The target was migration and invasion enhancer 1 from Culex, possibly a single domain of it. The site consisted mostly of loops, and the binder was a nanobody.

Target sequence: MEESAASSTQSHPVRVDIEYCTVCNSKPQCVELSRLIEERVPGAQVTCKTGRRGTFEVQINETLVHSKLGSMAFPDYEAVVENVQAAAAGKPVNKVKEQPITDCVIQ

Starting nanobody: EVQLVESGGGLVQPGRSLTLSCAASGFSIEDFIMGWYRQAPGKQRELVAAIFDEETYLADSVKGRFTISRDNAKNSIYLQMNSLRPEDTALYYCAALDQSSNSKYWGQGTQVTVSS

Backbone model:
């Protein structure tokens, strides 16, 4: 049994695709999320790719789990990691909750 | 100082139209995701529309009736609301997301009431 070094002998392939906005200074968010995913789920394939303006769109195995434009927020990183772990275990993925945002009242 | 000032709310009859405006100062709207939220009594605040560059988002409940737009020269965004329904009654807030600091800024809100 050639895969016995991991906790599962039947880990499932996981591909994470993150489309982000180049001009919105979102690359550091993508890099940090990628690093966390790869650290917590070795073997997950994470791609940070530039795309449409205003985006930070996270897909796990082609399932969209977060959209920045459609929520006006970045995703909760731990919720993304939990979904990647679920996908690696062959379980379904779900929409992730948003990061808590520092609200500023502006007048 | 960052400021968002909404205007254009009011009492209108069902089926009529209303345009909301949000004037921003202290920042360029080109650099922020701009949007409109609404909050009806007893309900959670919900995102209605958002815009950044040429990309827009509209909530399913308002698609085909509402349009969001921007005017960079006036540093303002607009919400065109057509075919208004009583369920559109809410306090409407302009919002700006600073993507670099992950901070969201809010206006004070403008009331829209759709009633016979």
């Amino acid at each position: 049994m050639e895969e016995s070094a991991a906790s599962s002998t039947q880990s499932h392939p996981v591909r994470v695709d993150i489309e982000y906005c180049t001009v919105c200074n979102s690359k550091p968010q993508c890099v940090e999320l990628s690093r966390l995913i790869e650290e917590r789920v070795p073997g997950a394939q994470v791609t940070c790719k530039t795309g449409r303006r205003g985006t930070f769109e996270v897909q796990i195995n082609e399932t969209l789990v977060h959209s920045k434009l459609g929520s006006m927020a970045f995703p909760d990183y731990e919720a993304v990691v939990e979904n990647v772990q679920a996908a690696a275990a062959g379980k379904p993925v779900n929409k992730v909750k948003e990061q808590p945002i520092t609200d500023c009242v502006i007048q | 100082e960052v400021q968002l000032v909404e205007s254009g709310g009011g009492l209108v009859q069902p089926g009529r139209s209303l345009t909301l405006s949000c004037a921003a100062s202290g920042f360029s709207i080109e650099d922020f995701i701009m949007g409109w939220y609404r909050q009806a009594p007893g309900k959670q605040r919900e995102l209605v529309a958002a815009i950044f560059d040429e990309e827009t988002y509209l909530a399913d409940s308002v698609k085909g009736r509402f349009t969001i737009s921007r005017d960079n020269a006036k540093n303002s965004i607009y919400l065109q609301m057509n075919s208004l329904r009583p369920e559109d009654t809410a306090l409407y807030y302009c919002a700006a997301l600073d993507q670099s600091s992950n901070s969201k800024y809010w206006g004070q809100g403008t009331q829209v009431t759709v009633s016979s």

All structures and binding changes came from a model's predictions, and none was measured. Numbering ran sequentially along each chain, not by an antibody scheme.

In the starting model, binder Ile33, Tyr37, Leu47, Ala50, Leu97 and Lys104 gathered around target Met72. The binder's CDR2 loop formed salt bridges with target Arg52 and Arg53. Each variant was made from the parent sequence, meaning the best design up to that point.

Glutamate in place of Lys104, in CDR3, was expected to hurt. The lysine had hydrogen-bonded to the backbone of target Met72 and rested against Met72 and Ile101. The variant could not be placed reliably, perhaps because glutamate cannot donate that hydrogen bond.

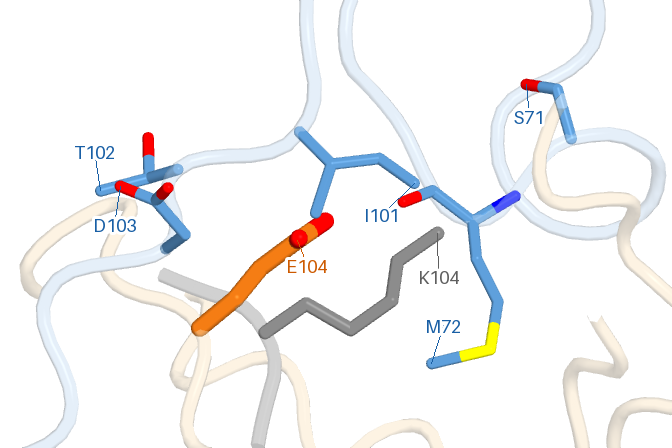
Glutamate (orange) in place of Lys104 (gray), with target residues including Met72 and Ile101 in blue. Throughout, dashed lines are the polar contacts of just the one model drawn; the text counts only contacts that most of the models share.

Isoleucine in place of Ser100, in CDR3, was predicted to be helpful and entered the parent sequence. Serine had grazed target Asn25, whereas isoleucine brushed Val23 and Cys24 too. Elsewhere, binder Leu97 reached target Lys68 and binder Trp106 reached target Ile101, while binder Asp53 lost its salt bridge. The benefit may have come from this broader shift.

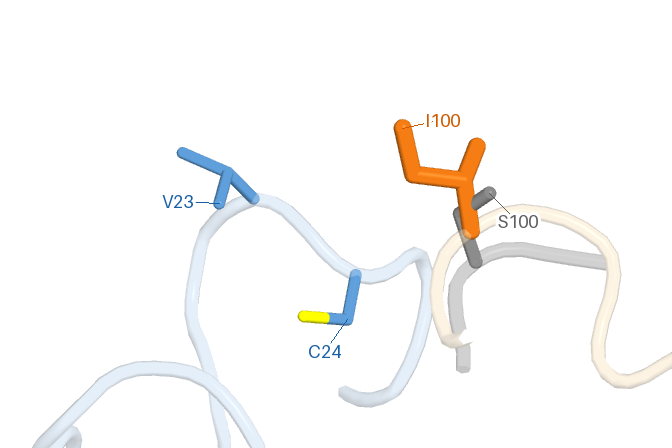
Isoleucine in place of Ser100 near target Val23 and Cys24, with the old binder laid onto the new pose.

Asparagine in place of Asp31, threonine in place of Ile51 and methionine in place of Leu97, one in each CDR, were predicted to be harmless but no improvement, and were not kept. Position 31 lost its salt bridge to target Arg53, and position 51 stayed marginal. Methionine added contacts with target Ala73 and Phe74, so gains and losses may have cancelled.

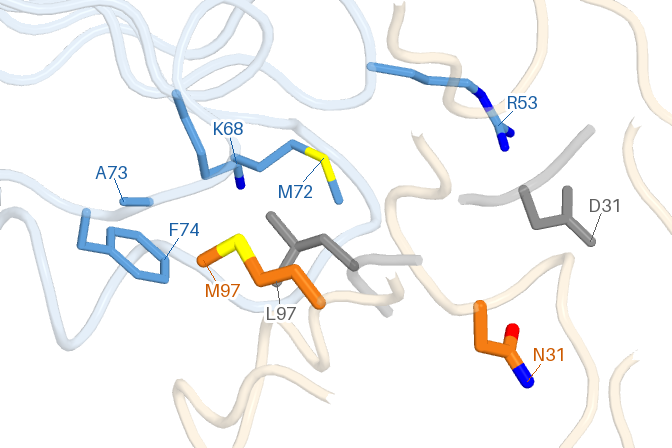
Methionine in place of Leu97 and asparagine in place of Asp31, with target Arg53, Met72 and Phe74.

With valine in place of Lys104, the nanobody was expected to be a much weaker binder. No dependable pose emerged. Valine is short and has no side-chain donor, which again suggested that the bond to target Met72 mattered.

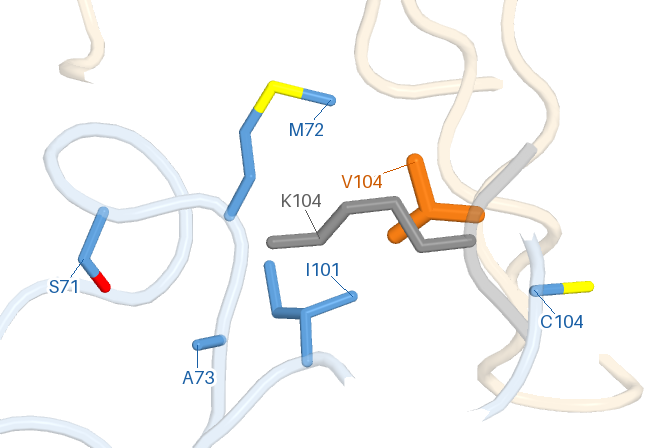
Valine in place of Lys104, with target Met72 and Ile101.

The combination of leucine in place of Tyr57, glutamate in place of Gln99 and valine in place of Asn102 was strongly disfavored by the calculation. In the parent sequence, Tyr57 in CDR2 had touched target Gly70, while the two CDR3 residues met target Cys24, Lys68 and Phe74. Without a trustworthy pose, no single mutation could be blamed.

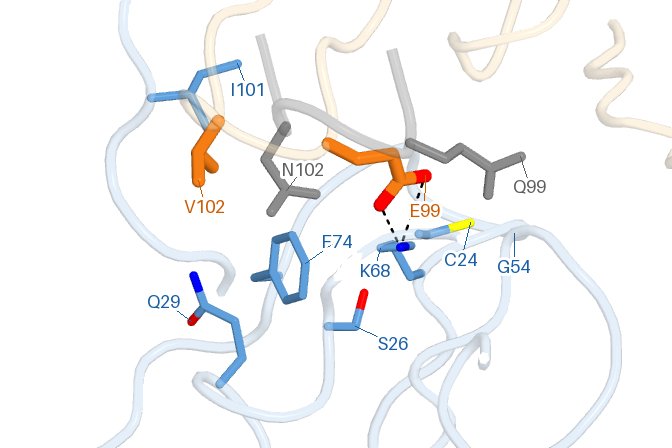
Glutamate in place of Gln99 and valine in place of Asn102, with target Cys24, Lys68 and Phe74.

Leucine in place of Gln99 and tyrosine in place of Lys104 gave a variant expected to be a much stronger binder, and both were carried forward. Leucine stayed against target Cys24 and traded Lys68 for Gly54. Tyrosine preserved the bond to the target's Met72 backbone and leaned on Ile101 as well as Met72. Its ring and hydroxyl plausibly suited this greasy patch with an exposed backbone, although neither mutation was tested alone.

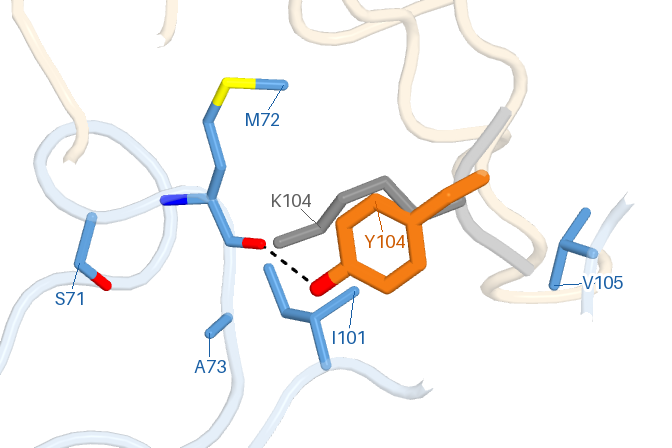
Tyrosine in place of Lys104, with target Met72 and Ile101.

Arginine in place of Glu55, in CDR2, was superior by the score and joined the parent sequence. A salt bridge with target Arg52 gave way to two neighboring positive charges, normally a poor trade. However, arginine hydrogen-bonded to the backbone of target Arg53, which may have outweighed the repulsion.

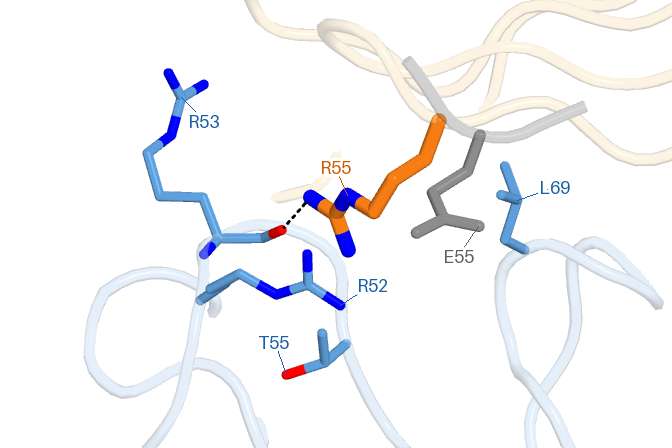
Arginine in place of Glu55, with target Arg52 and Arg53.

Aspartate in place of Tyr57, isoleucine in place of Leu97 and glutamate in place of Asn102 were together predicted to be very harmful. Position 57 lost target Leu69, isoleucine kept target Met72, and glutamate formed a salt bridge with target Lys68 and a hydrogen bond with Ser26. Losing the aromatic ring or partly burying new charges may have cost more than those bonds returned.

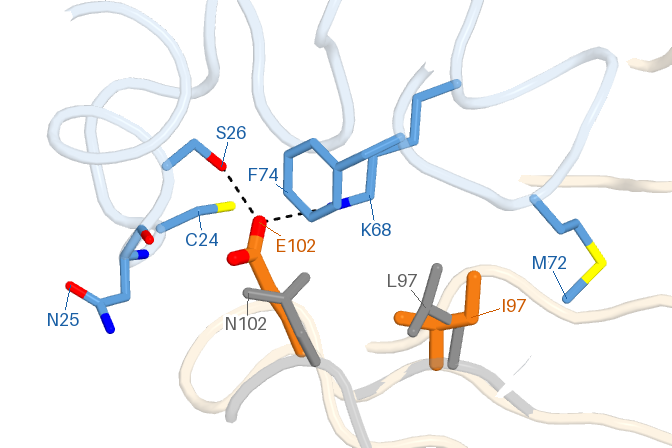
Glutamate in place of Asn102 and isoleucine in place of Leu97, with target Ser26, Lys68 and Met72.

A variant with tryptophan in place of Ile33, isoleucine in place of Thr56 and phenylalanine in place of Tyr104 was far inferior by the score. Its pose was uncertain. Ile33 in CDR1 had fitted against target Lys68, Leu69 and Met72, where tryptophan may have been too bulky, while Thr56 had only skimmed target Leu69. Phenylalanine also lacked the hydroxyl for bonding to the target backbone.

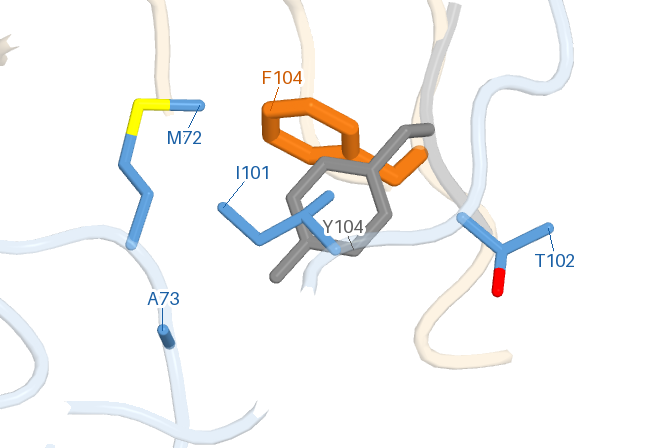
Phenylalanine in place of Tyr104, with target Met72 and Ile101.

Phenylalanine in place of Gly35, in CDR1, was expected to hurt badly. Glycine had made only glancing contact with target Met72, and the variant found no convincing pose. A large ring probably crowded the space that the methionine occupied.

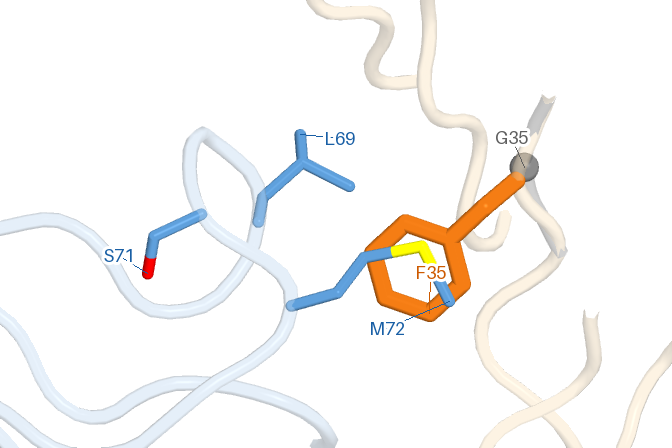
Phenylalanine in place of Gly35 near target Leu69, Ser71 and Met72, with the variant laid onto the earlier pose.

The calculation strongly disfavored aspartate in place of Glu30, tyrosine in place of Phe52 and serine in place of Tyr104 as a set. Position 30 in CDR1 lost its backbone hydrogen bond to target Arg53, although the new tyrosine in CDR2 bonded to that arginine. Serine lost target Met72 and scarcely reached Ile101, a likely cause given the earlier results at position 104.

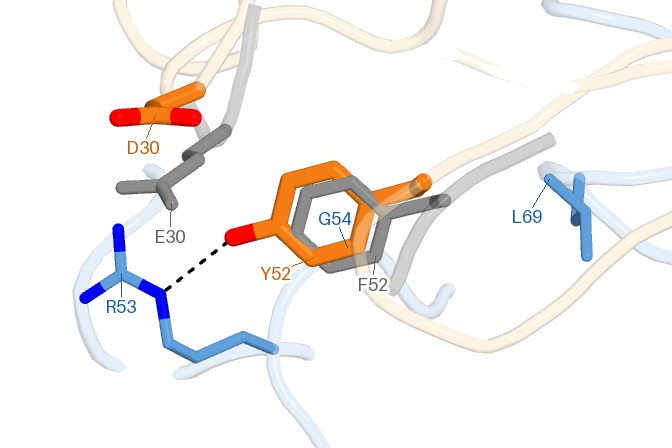
Tyrosine in place of Phe52 and aspartate in place of Glu30, with target Arg53, Gly54 and Leu69.

Tryptophan in place of Glu30, isoleucine in place of Phe52 and tryptophan in place of Leu97 were jointly predicted to be harmful. The tryptophans added packing against target Arg53, Lys68, Ala73 and Phe74, and isoleucine exchanged target Gly54 for Leu69. Yet binder Ile33 lost target Leu69, and binder Asn102 lost its bond to target Lys68, suggesting that the extra bulk displaced useful neighbors.

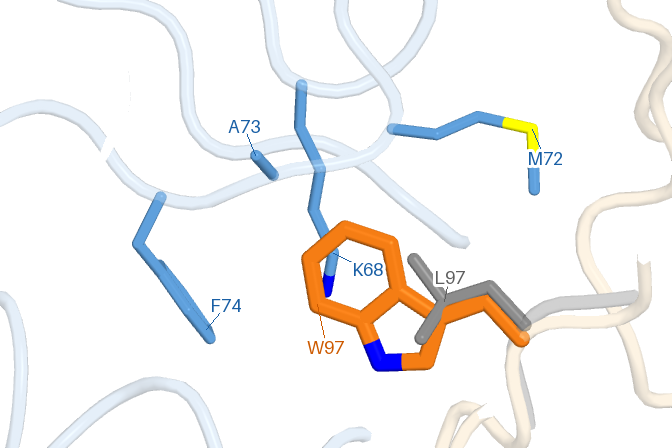
Tryptophan in place of Leu97, with target Lys68, Met72, Ala73 and Phe74.

Valine in place of Tyr105, in CDR3, was about level with the parent sequence by the score and was not adopted. Neither side chain made steady contact with the target, which probably explained the tolerance.

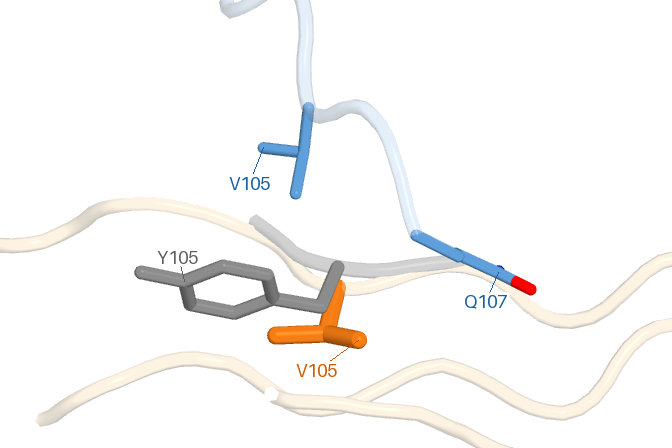
Valine in place of Tyr105, with target Val105 and Gln107.

Phenylalanine in place of Tyr57 was expected to make little difference, and tyrosine stayed. Both rings lay against target Leu69 and Gly70, so the hydroxyl appeared dispensable here.

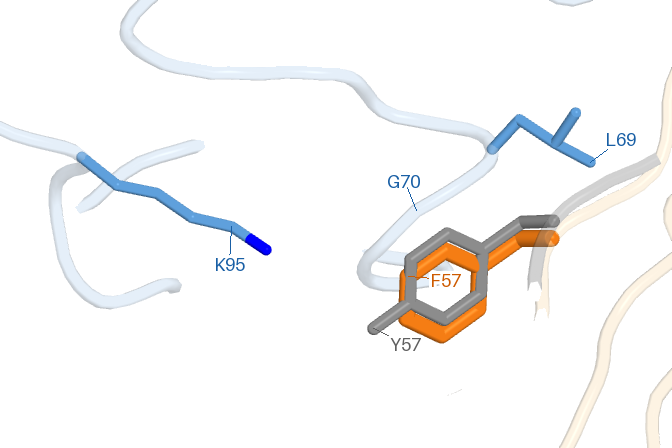
Phenylalanine in place of Tyr57, with target Leu69 and Gly70.

Arginine in place of Leu99 was expected to give a much weaker binder. It still touched target Cys24 but lost Gly54 and brought positive charge near Arg53, while binder Ile33 lost target Lys68 and Leu69. Unlike the arginine at position 55, it gained no hydrogen bond that might have offset the repulsion.

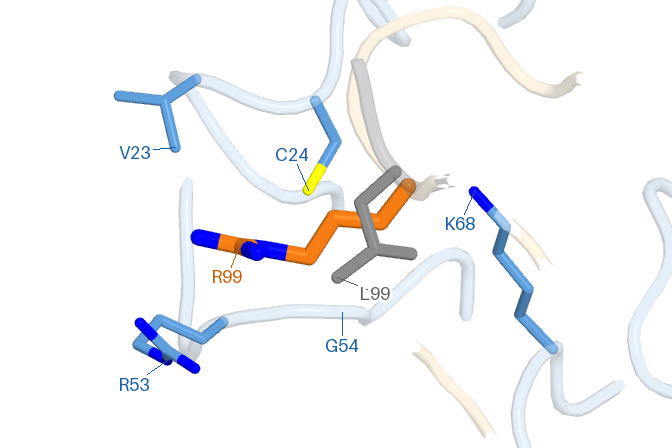
Arginine in place of Leu99, with target Cys24, Arg53 and Gly54.

Phenylalanine in place of Glu30, leucine in place of Phe52 and histidine in place of Asn102 were favored by the calculation and kept. Phenylalanine retained the backbone bond to target Arg53 and added packing there, while leucine touched only target Gly54. Histidine stayed against target Phe74 and swapped a bond with Lys68 for bonds to the backbone of Cys24 and Asn25. Together these gains apparently outweighed the loss of binder Asp31's salt bridge.

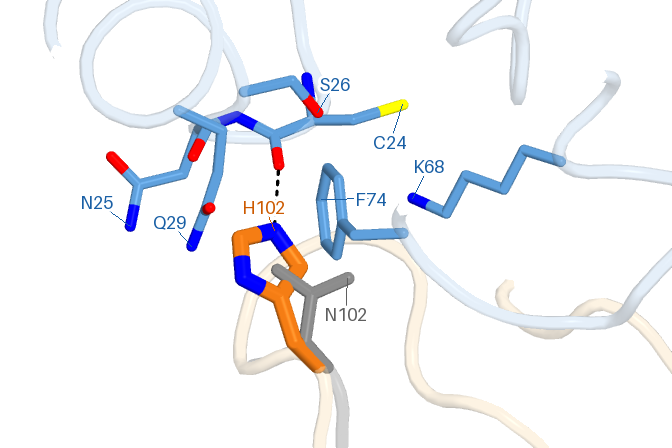
Histidine in place of Asn102, with target Cys24, Asn25, Lys68 and Phe74.

That variant was the best overall, with a confidently modelled interface, and was expected to be a much stronger binder than the starting nanobody. Its mutations had introduced Phe30, Leu52, Arg55, Leu99, Ile100, His102 and Tyr104.

Final nanobody: EVQLVESGGGLVQPGRSLTLSCAASGFSIFDFIMGWYRQAPGKQRELVAAILDERTYLADSVKGRFTISRDNAKNSIYLQMNSLRPEDTALYYCAALDLISHSYYWGQGTQVTVSS

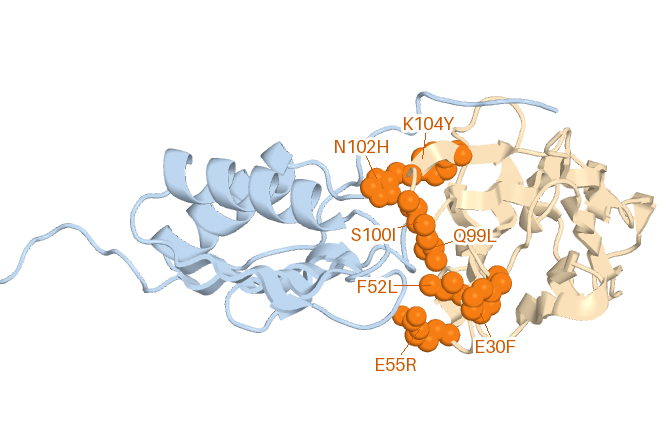
The final complex, with the target pale blue, the binder pale orange and side chains that differ from the start as orange spheres.

The predictions favored a hydrophobic cradle for target Met72, built from binder Ile33, Tyr37, Leu47, Ala50 and Leu97, with Gly35 apparently leaving room. Binder position 104 seemed to need a long side chain able to donate a hydrogen bond to that methionine's backbone, and the best designs carried tyrosine. Either tyrosine or phenylalanine at position 57 covered target Leu69 and Gly70.

Near target Cys24, the favored binders had aliphatic residues at 99 and 100 and a backbone-bonding histidine at 102. Around target Arg53 and Gly54, they had phenylalanine at 30, leucine at 52 and arginine at 55. Of the retained mutations, only Ile100 and Arg55 were tested singly. The predictions argued against bulk at 35, short or acidic residues at 104 and arginine at 99, and gave no reason to pursue salt bridges at the expense of packing and backbone hydrogen bonds.